The target was the HicA-like toxin of a HicAB toxin-antitoxin system from Actinomycetes.

Target sequence: MNKDLKKLVNELEAQGFEVSVGKKNSHPIVRKDGVRVATLASTPSDSRSWKNGIAALRRAGFNWPH

Starting minibinder sequence: MSKKKKLRLLREMLSVINSTIARPGSPKRMERRLDRLKSIGIRLGSLSLKDDAEMALDVLDTGMPTAMADAVDVLFAFRANVLEDIREAEQ

In silico complex, binder last:
């Protein structure tokens, strides 16, 4: 798992989100209260997929500065 | 890659996404459609679109009661990205 992605996952878990990793392609799947709220890109090198994932997490109540 | 070939691949991808959202079918049929989308993303040389297909595959592979619905939800976001890339390629 990419270093930046690992930091994001650790912070998600600290804020009470549930994170599992896809078995085929290792994409993190994020849930809150049993409901999938986001699926994350494998690396932040694709800024569109990363920004979309962060936006979805923020809509679900995740606090992520910048 | 030529602009014409890129647009042809993007429009093929869009067509597959639209048909899959409209008629998801079985999980096995959905998996085949998503694998095709991943292949098109690779042929485009697009890590972003390849990732979109892979995200849908991972959600489907959870096997949860919501797996099919969740995969369709990812496809809606995927489609928006394909439409953006089509617009950019047409400029």
């Amino acid at each position: 798992m990419n270093k930046d992605l690992k930091k994001l996952v650790n912070e998600l878990e600290a804020q009470g989100f549930e994170v599992s990793v896809g078995k085929k392609n290792s994409h993190p799947i994020v849930r809150k209260d049993g409901v999938r709220v986001a699926t994350l890109a494998s690396t932040p090198s694709d800024s569109r997929s990363w920004k979309n994932g962060i936006a979805a997490l923020r809509r679900a109540g995740f606090n992520w500065p910048h | 890659m030529s602009k014409k070939k890129k647009l042809r691949l993007l429009r093929e991808m869009l067509s597959v996404i639209n048909s899959t959202i409209a008629r998801p079918g079985s999980p096995k049929r959905m998996e085949r459609r998503l694998d095709r989308l991943k292949s098109i993303g690779i042929r485009l040389g697009s890590l972003s679109l390849k990732d979109d297909a892979e995200m849908a595959l991972d959600v489907l592979d959870t096997g949860m009661p919501t797996a099919m619905a969740d995969a369709v939800d990812v496809l809606f976001a995927f489609r928006a990205n394909v439409l953006e890339d089509i617009r950019e390629a047409e400029q």

All the structures and binding outcomes that follow were computed predictions, not measurements.

## Mutant 1: N81F

We began on binder helix 4 with N81F. Asn81 lay against the target's Arg48 and shared a backbone hydrogen bond with it. The mutant's predicted affinity was higher than that of the starting design, so it became the incumbent, the design on which further substitutions were built.

Phe81 spread across target Arg48, Ser49 and Asn52. The broad ring probably covered this helical surface better than a small amide could, outweighing the hydrogen bonds lost by binder Ser48 and Glu54.

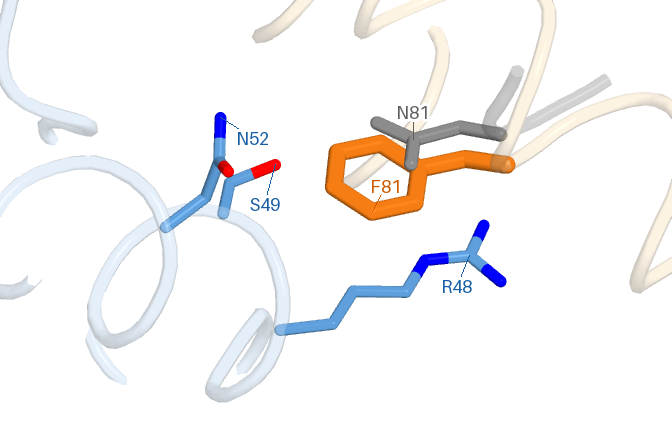
N81F is shown with the old side chain in gray, the new one in orange, and target Arg48, Ser49 and Asn52 in blue. Dashes in these pictures mark polar contacts in a single prediction; the discussion ignores those that don't recur across predictions.

## Mutant 2: D52K

D52K reversed a charge on binder helix 3, where Asp52 hydrogen-bonded to target Ser49 and sat near target Asp46. The modelled interaction benefited, and this mutant became the incumbent.

Lys52 hydrogen-bonded to the target's Asn52. No salt bridge to target Asp46 appeared, so the likely gain was relief from repulsion between two carboxylates.

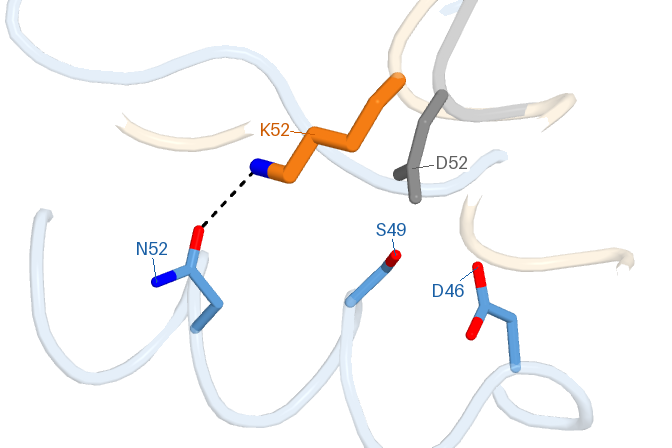
D52K is shown with target Asp46, Ser49 and Asn52.

## Mutant 3: E31Y

Over on binder helix 2, E31Y replaced a glutamate that formed a salt bridge with target Lys24. The substitution was predicted to render the binder less potent, and it was dropped.

Tyr31 only grazed the lysine, and binder Asp58 lost its hydrogen bond to that residue's backbone. A neutral ring was apparently a poor substitute for a complementary charge.

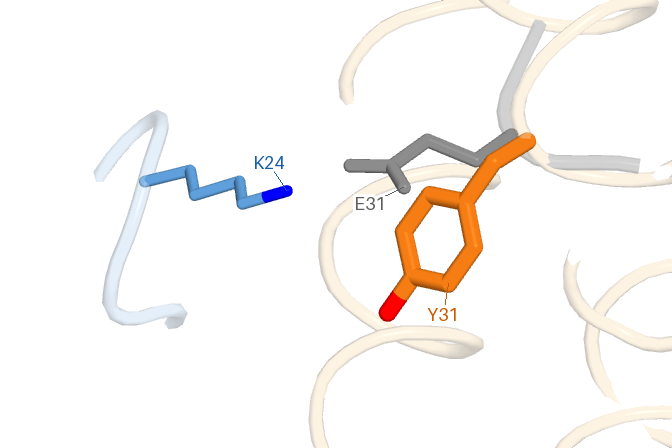
E31Y is shown beside target Lys24.

## Mutant 4: L47K

L47K put a positive charge on binder helix 3, where Leu47 rested against target Asp46. In the prediction, this form performed about on a par with the incumbent, which stayed.

Lys47 merely brushed target Ser42, Thr43, Ser45 and Asp46, without forming a salt bridge. Loose electrostatic attraction may have roughly repaid the lost packing.

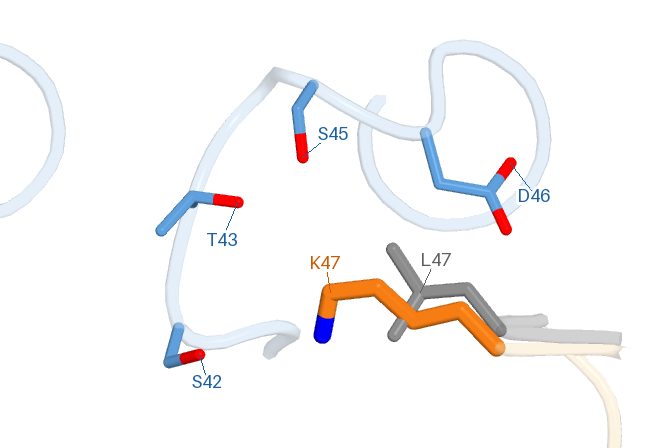
L47K is shown with target Ser42, Thr43, Ser45 and Asp46.

## Mutant 5: V59P

Further along binder helix 3, V59P replaced a valine nestled against target Ile29 and Thr39. Computed affinity was far lower than the incumbent's, so the valine remained.

The mutant could not be placed reliably on the target, leaving no contacts to interpret. Proline lacks the backbone amide hydrogen that a helix relies on, so it plausibly distorted this one.

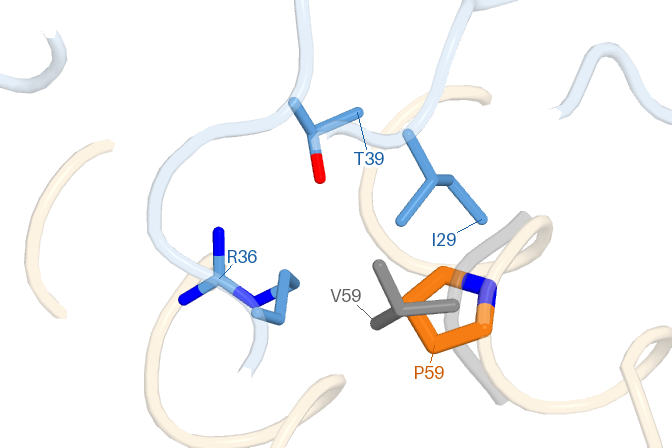
V59P is shown with target Ile29, Arg36 and Thr39.

## Mutant 6: M55E

M55E came one turn earlier on that helix, where binder Met55 touched target His27, Thr39, Leu40 and Ala41. The predicted interaction suffered badly, and the incumbent stood.

Glu55 still reached the histidine and threonine, but not the leucine or alanine. Besides losing that packing, it probably paid to strip water from a charge with no salt-bridge partner.

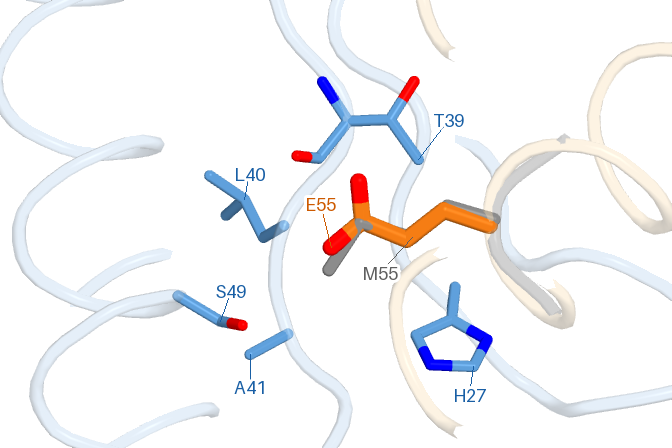
M55E is shown with target His27, Thr39, Leu40 and Ala41.

## Mutant 7: D70S

On binder helix 4, D70S changed an aspartate that leaned on target Arg36 and formed a salt bridge with it. This rendered the binder far less potent in the prediction, and it was not kept.

Ser70 still touched the arginine and hydrogen-bonded to it. That suggested the arginine needed negative charge nearby, although contacts also shifted along binder helix 3.

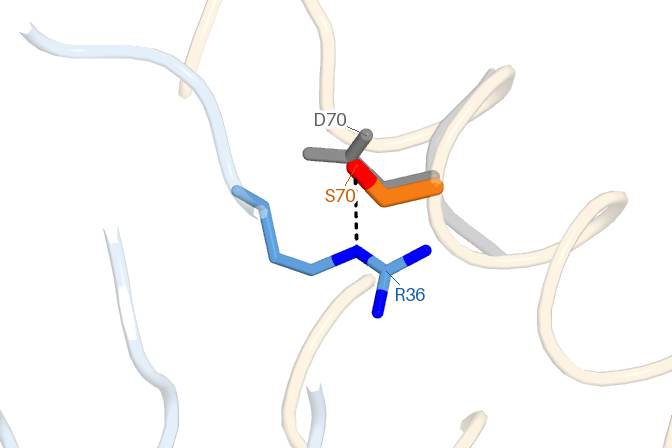
D70S is shown beside target Arg36.

## Mutant 8: D85N

D85N exchanged an acid for its amide on binder helix 4, where Asp85 made a salt bridge with target Arg48. This form was predicted to perform far worse than the incumbent and was set aside.

Asn85 hardly reached the arginine, and a new salt bridge from binder Glu88 did not make up for it. Since the size had scarcely changed, charge at this particular position was probably what counted.

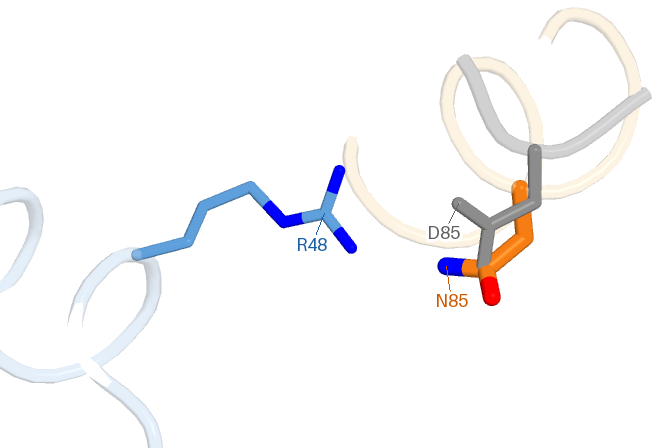
D85N is shown beside target Arg48.

## Mutant 9: F81N

F81N restored the original residue on binder helix 4, where Phe81 covered target Arg48, Ser49 and Asn52. Predicted affinity fell far below the incumbent's, so phenylalanine stayed.

Asn81 made only glancing contact with target Arg48 and Asn52, and binder Lys52 lost its hydrogen bond to the latter. Both directions of the swap thus pointed to the value of the ring's packing.

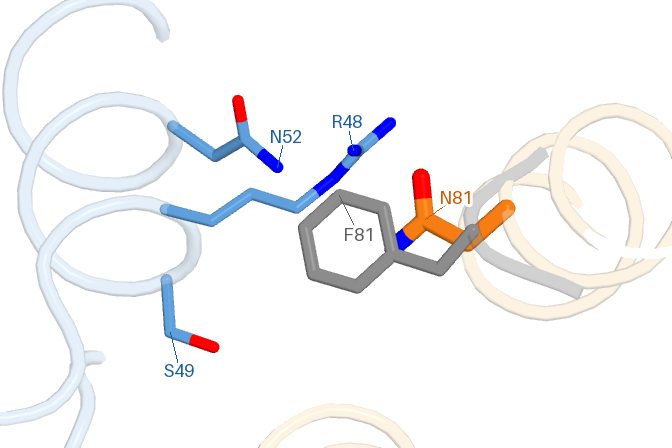
F81N is shown with target Arg48, Ser49 and Asn52.

## Mutant 10: L47N

L47N brought us back to binder Leu47 and its contact with target Asp46. The computed interaction suffered, and leucine was retained.

Asn47 had no consistent contact with the target. Lysine had been tolerated here, so the position may have preferred a longer, helix-friendly side chain to a short polar one.

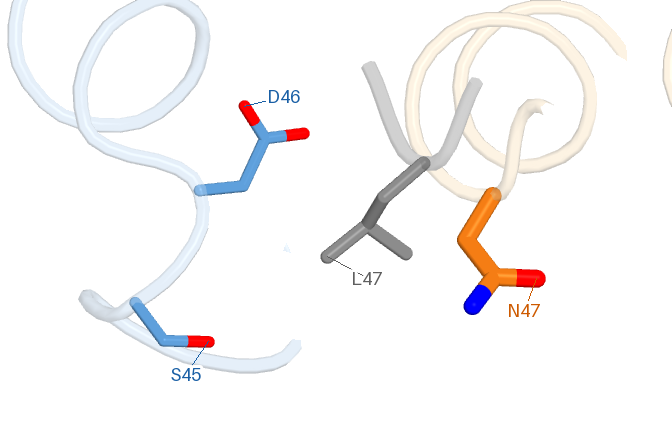
L47N is shown with target Ser45 and Asp46.

## Mutant 11: M55L

M55L placed a different hydrophobic residue where binder Met55 met target His27, Thr39, Leu40 and Ala41. It was predicted to render the binder far less potent and was discarded.

Leu55 kept only the histidine and threonine contacts, just as glutamate had. Hydrophobicity alone therefore seemed insufficient, and the site probably needed methionine's flexible, unbranched reach as well.

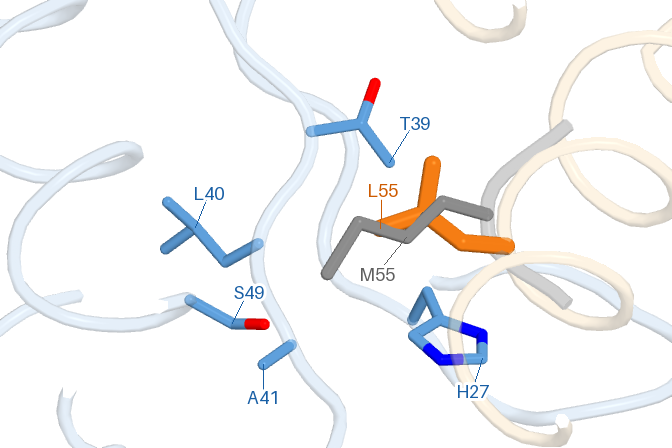
M55L is shown with target His27, Thr39, Leu40 and Ala41.

## Mutant 12: K52R

K52R kept the charge of binder Lys52, which hydrogen-bonded to target Asn52. The modelled form performed about level with the incumbent and did not replace it.

Arg52 bonded to target Ser49 instead. One polar contact apparently served as well as another, and neither residue would have repelled target Asp46.

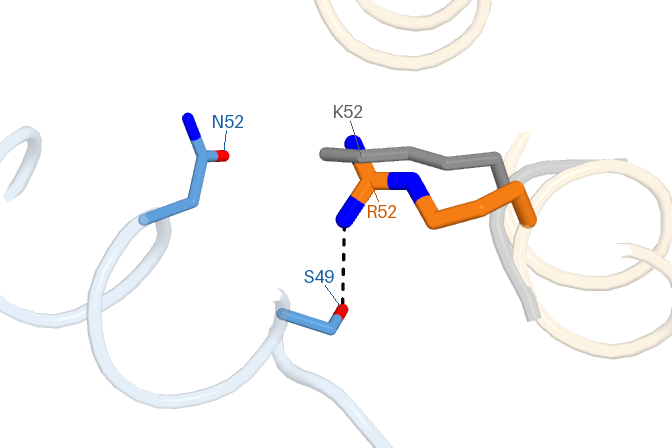
K52R is shown with target Ser49 and Asn52.

## Mutant 13: E54T

E54T shortened Glu54 on binder helix 3, which touched and hydrogen-bonded to target Asn25 and His27. Predicted affinity was about the same, so the incumbent remained.

Thr54 still lay against the asparagine and bonded to the histidine. A smaller polar residue seemed able to do the job without a charge.

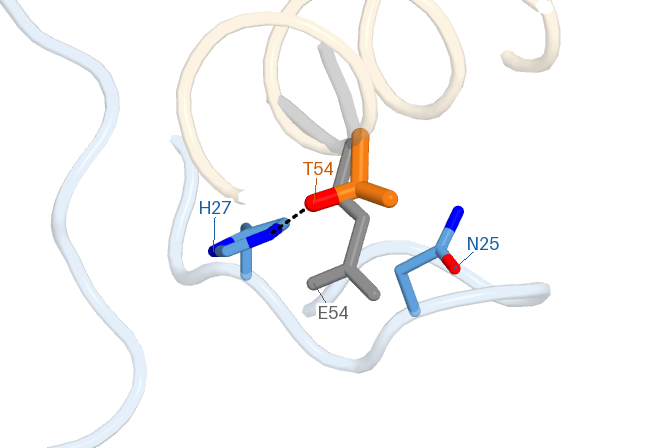
E54T is shown with target Asn25 and His27.

## Mutant 14: E31G+D51L+V59P+V74A

E31G+D51L+V59P+V74A spanned three binder helices. Glu31 paired with target Lys24, Asp51 touched target His27 near Asp46, Val59 met target Ile29 and Thr39, and Val74 grazed target Arg36. The predicted interaction suffered greatly, and none of the substitutions was kept.

No trustworthy bound arrangement emerged. V59P had done likewise on its own and could have been enough here, so we learned little about the other three.

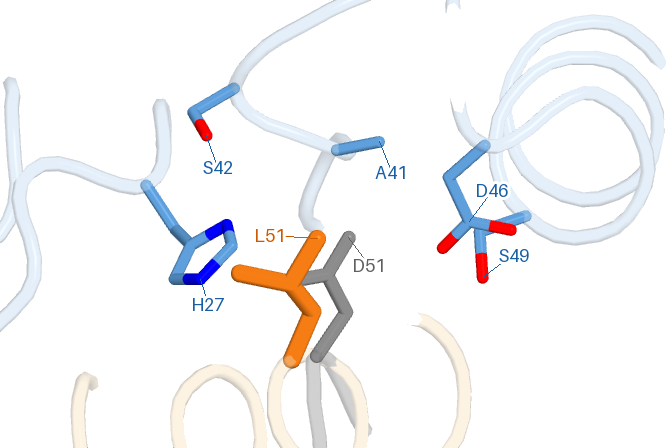
D51L is shown with the mutant laid onto the earlier design's pose, near target His27, Ala41, Ser42, Asp46 and Ser49.

## Mutant 15: D51N+L57E+F76E+A77E

D51N+L57E+F76E+A77E involved binder helices 3 and 4. Asp51 touched target His27 near Asp46, Leu57 grazed target Asn25, Phe76 had no consistent partner, and Ala77 brushed target Asn52. Together the substitutions were predicted to render the binder more potent, and this mutant became the incumbent.

Asn51 kept the histidine contact and hydrogen-bonded to target Asp46, replacing a like-charge encounter. Glu57 bonded to target Asn25, while Glu76 still had no partner. Glu77 formed a salt bridge with target Arg36 as binder Asp70 and Asp73 lost theirs. Better matching of charges and polar groups was a plausible explanation, but no single substitution could be credited.

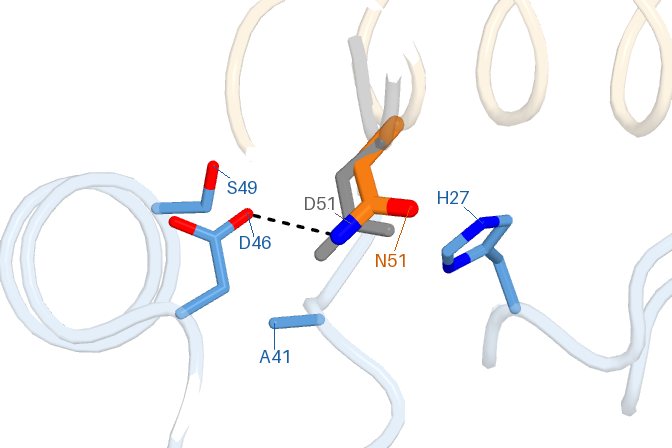
D51N is shown with target His27, Ala41, Asp46 and Ser49.

## Mutant 16: L49M

L49M changed Leu49 on binder helix 3, which only skimmed target Arg48. This form was computed to perform much like the new incumbent and was not adopted.

Met49 made similarly faint contact, suggesting that the position was too peripheral for this swap to matter.

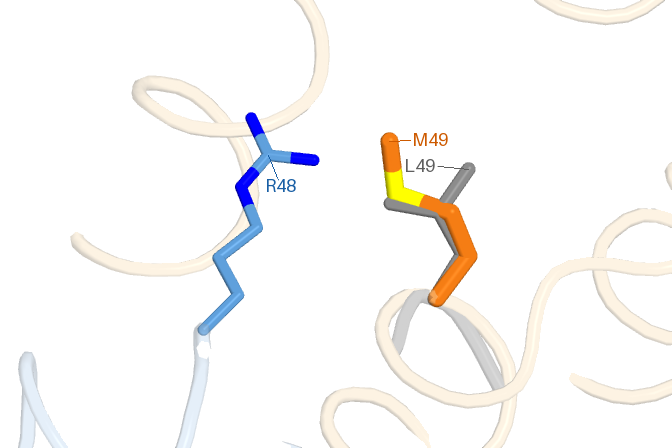
L49M is shown beside target Arg48.

## Mutant 17: K52Q

K52Q neutralized binder Lys52, the hydrogen-bond partner of target Asn52. Expected affinity was about equal to the incumbent's, and lysine stayed.

Gln52 bonded to target Ser49. Since a neutral residue did as well, the earlier gain from D52K probably came more from removing a negative charge than from adding a positive one.

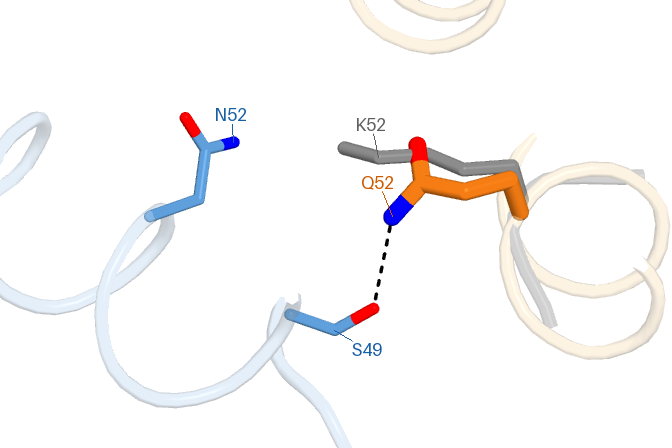
K52Q is shown with target Ser49 and Asn52.

## Mutant 18: V74A

V74A trimmed Val74 on binder helix 4, which lightly touched target Arg36 and Thr39. The modelled interaction was essentially unaffected, and the incumbent held.

Ala74 brushed only the arginine, so the valine's bulk had seemingly contributed little. Binder Met55 also lost contact with target Leu40, suggesting that this one contact did not explain methionine's value.

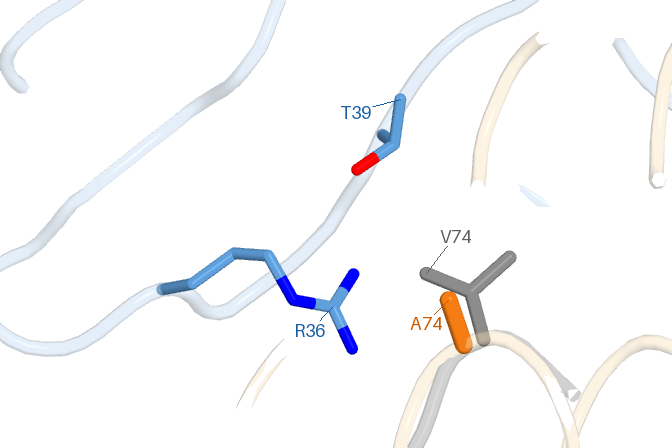
V74A is shown with target Arg36 and Thr39.

## Mutant 19: D85S

D85S revisited binder Asp85 and its salt bridge to target Arg48. It was predicted to render the binder less potent, so aspartate was kept.

Ser85 hydrogen-bonded to the arginine, while binder Ser48 lost its own bond to it. As with asparagine, a neutral polar group apparently could not replace the charge.

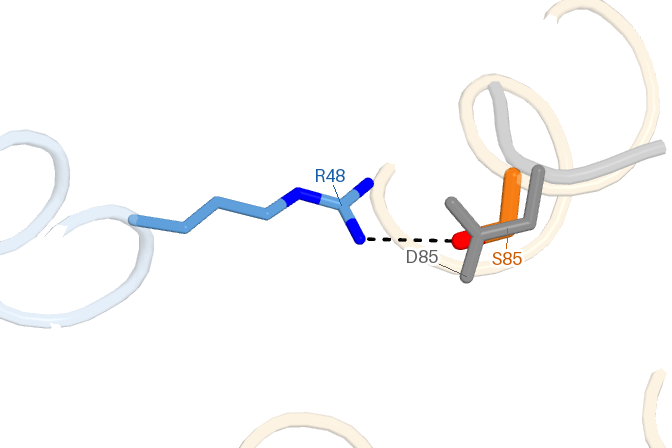
D85S is shown beside target Arg48.

## What the predictions favored

The best design overall was mutant 15, carrying D51N+D52K+L57E+F76E+A77E+N81F. It was predicted to bind far better than the starting design, with a confidently modelled interface.

Final sequence: MSKKKKLRLLREMLSVINSTIARPGSPKRMERRLDRLKSIGIRLGSLSLKNKAEMAEDVLDTGMPTAMADAVDVLEEFRAFVLEDIREAEQ

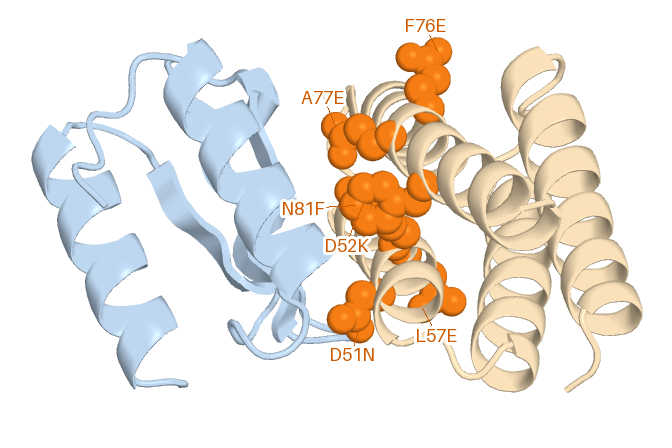
The final complex is shown with the target in pale blue, the binder in pale orange, and side chains that differ from the start as orange spheres.

So what did this target want? On binder helix 3, the predictions favored methionine at 55, long and nonpolar, against the target patch around His27, Thr39 and Ala41. They favored valine over proline at 59, and leucine or lysine over asparagine at 47. Near target Asp46, they preferred a neutral polar or positive residue at binder position 52, and possibly an amide at 51. Binder Asp58 hydrogen-bonded along the target backbone from Lys24 to His27, although it was never substituted.

On binder helix 4, they favored an aromatic ring at 81 and an acid at 85, both meeting target Arg48, which also paired with binder Glu84. Target Arg36 seemed to need an acidic partner too, supplied first by binder Asp70 and Asp73 and later by Glu77. On helix 2, glutamate was preferred to tyrosine at 31, though its salt bridge was not among the final contacts.

Binder positions 49, 54 and 74 tolerated the single substitutions tried. What the predictions argued against was proline within helix 3, negative charge beside target Asp46, neutralizing the acids paired with the target's arginines, and giving up the packing of binder Met55 or Phe81.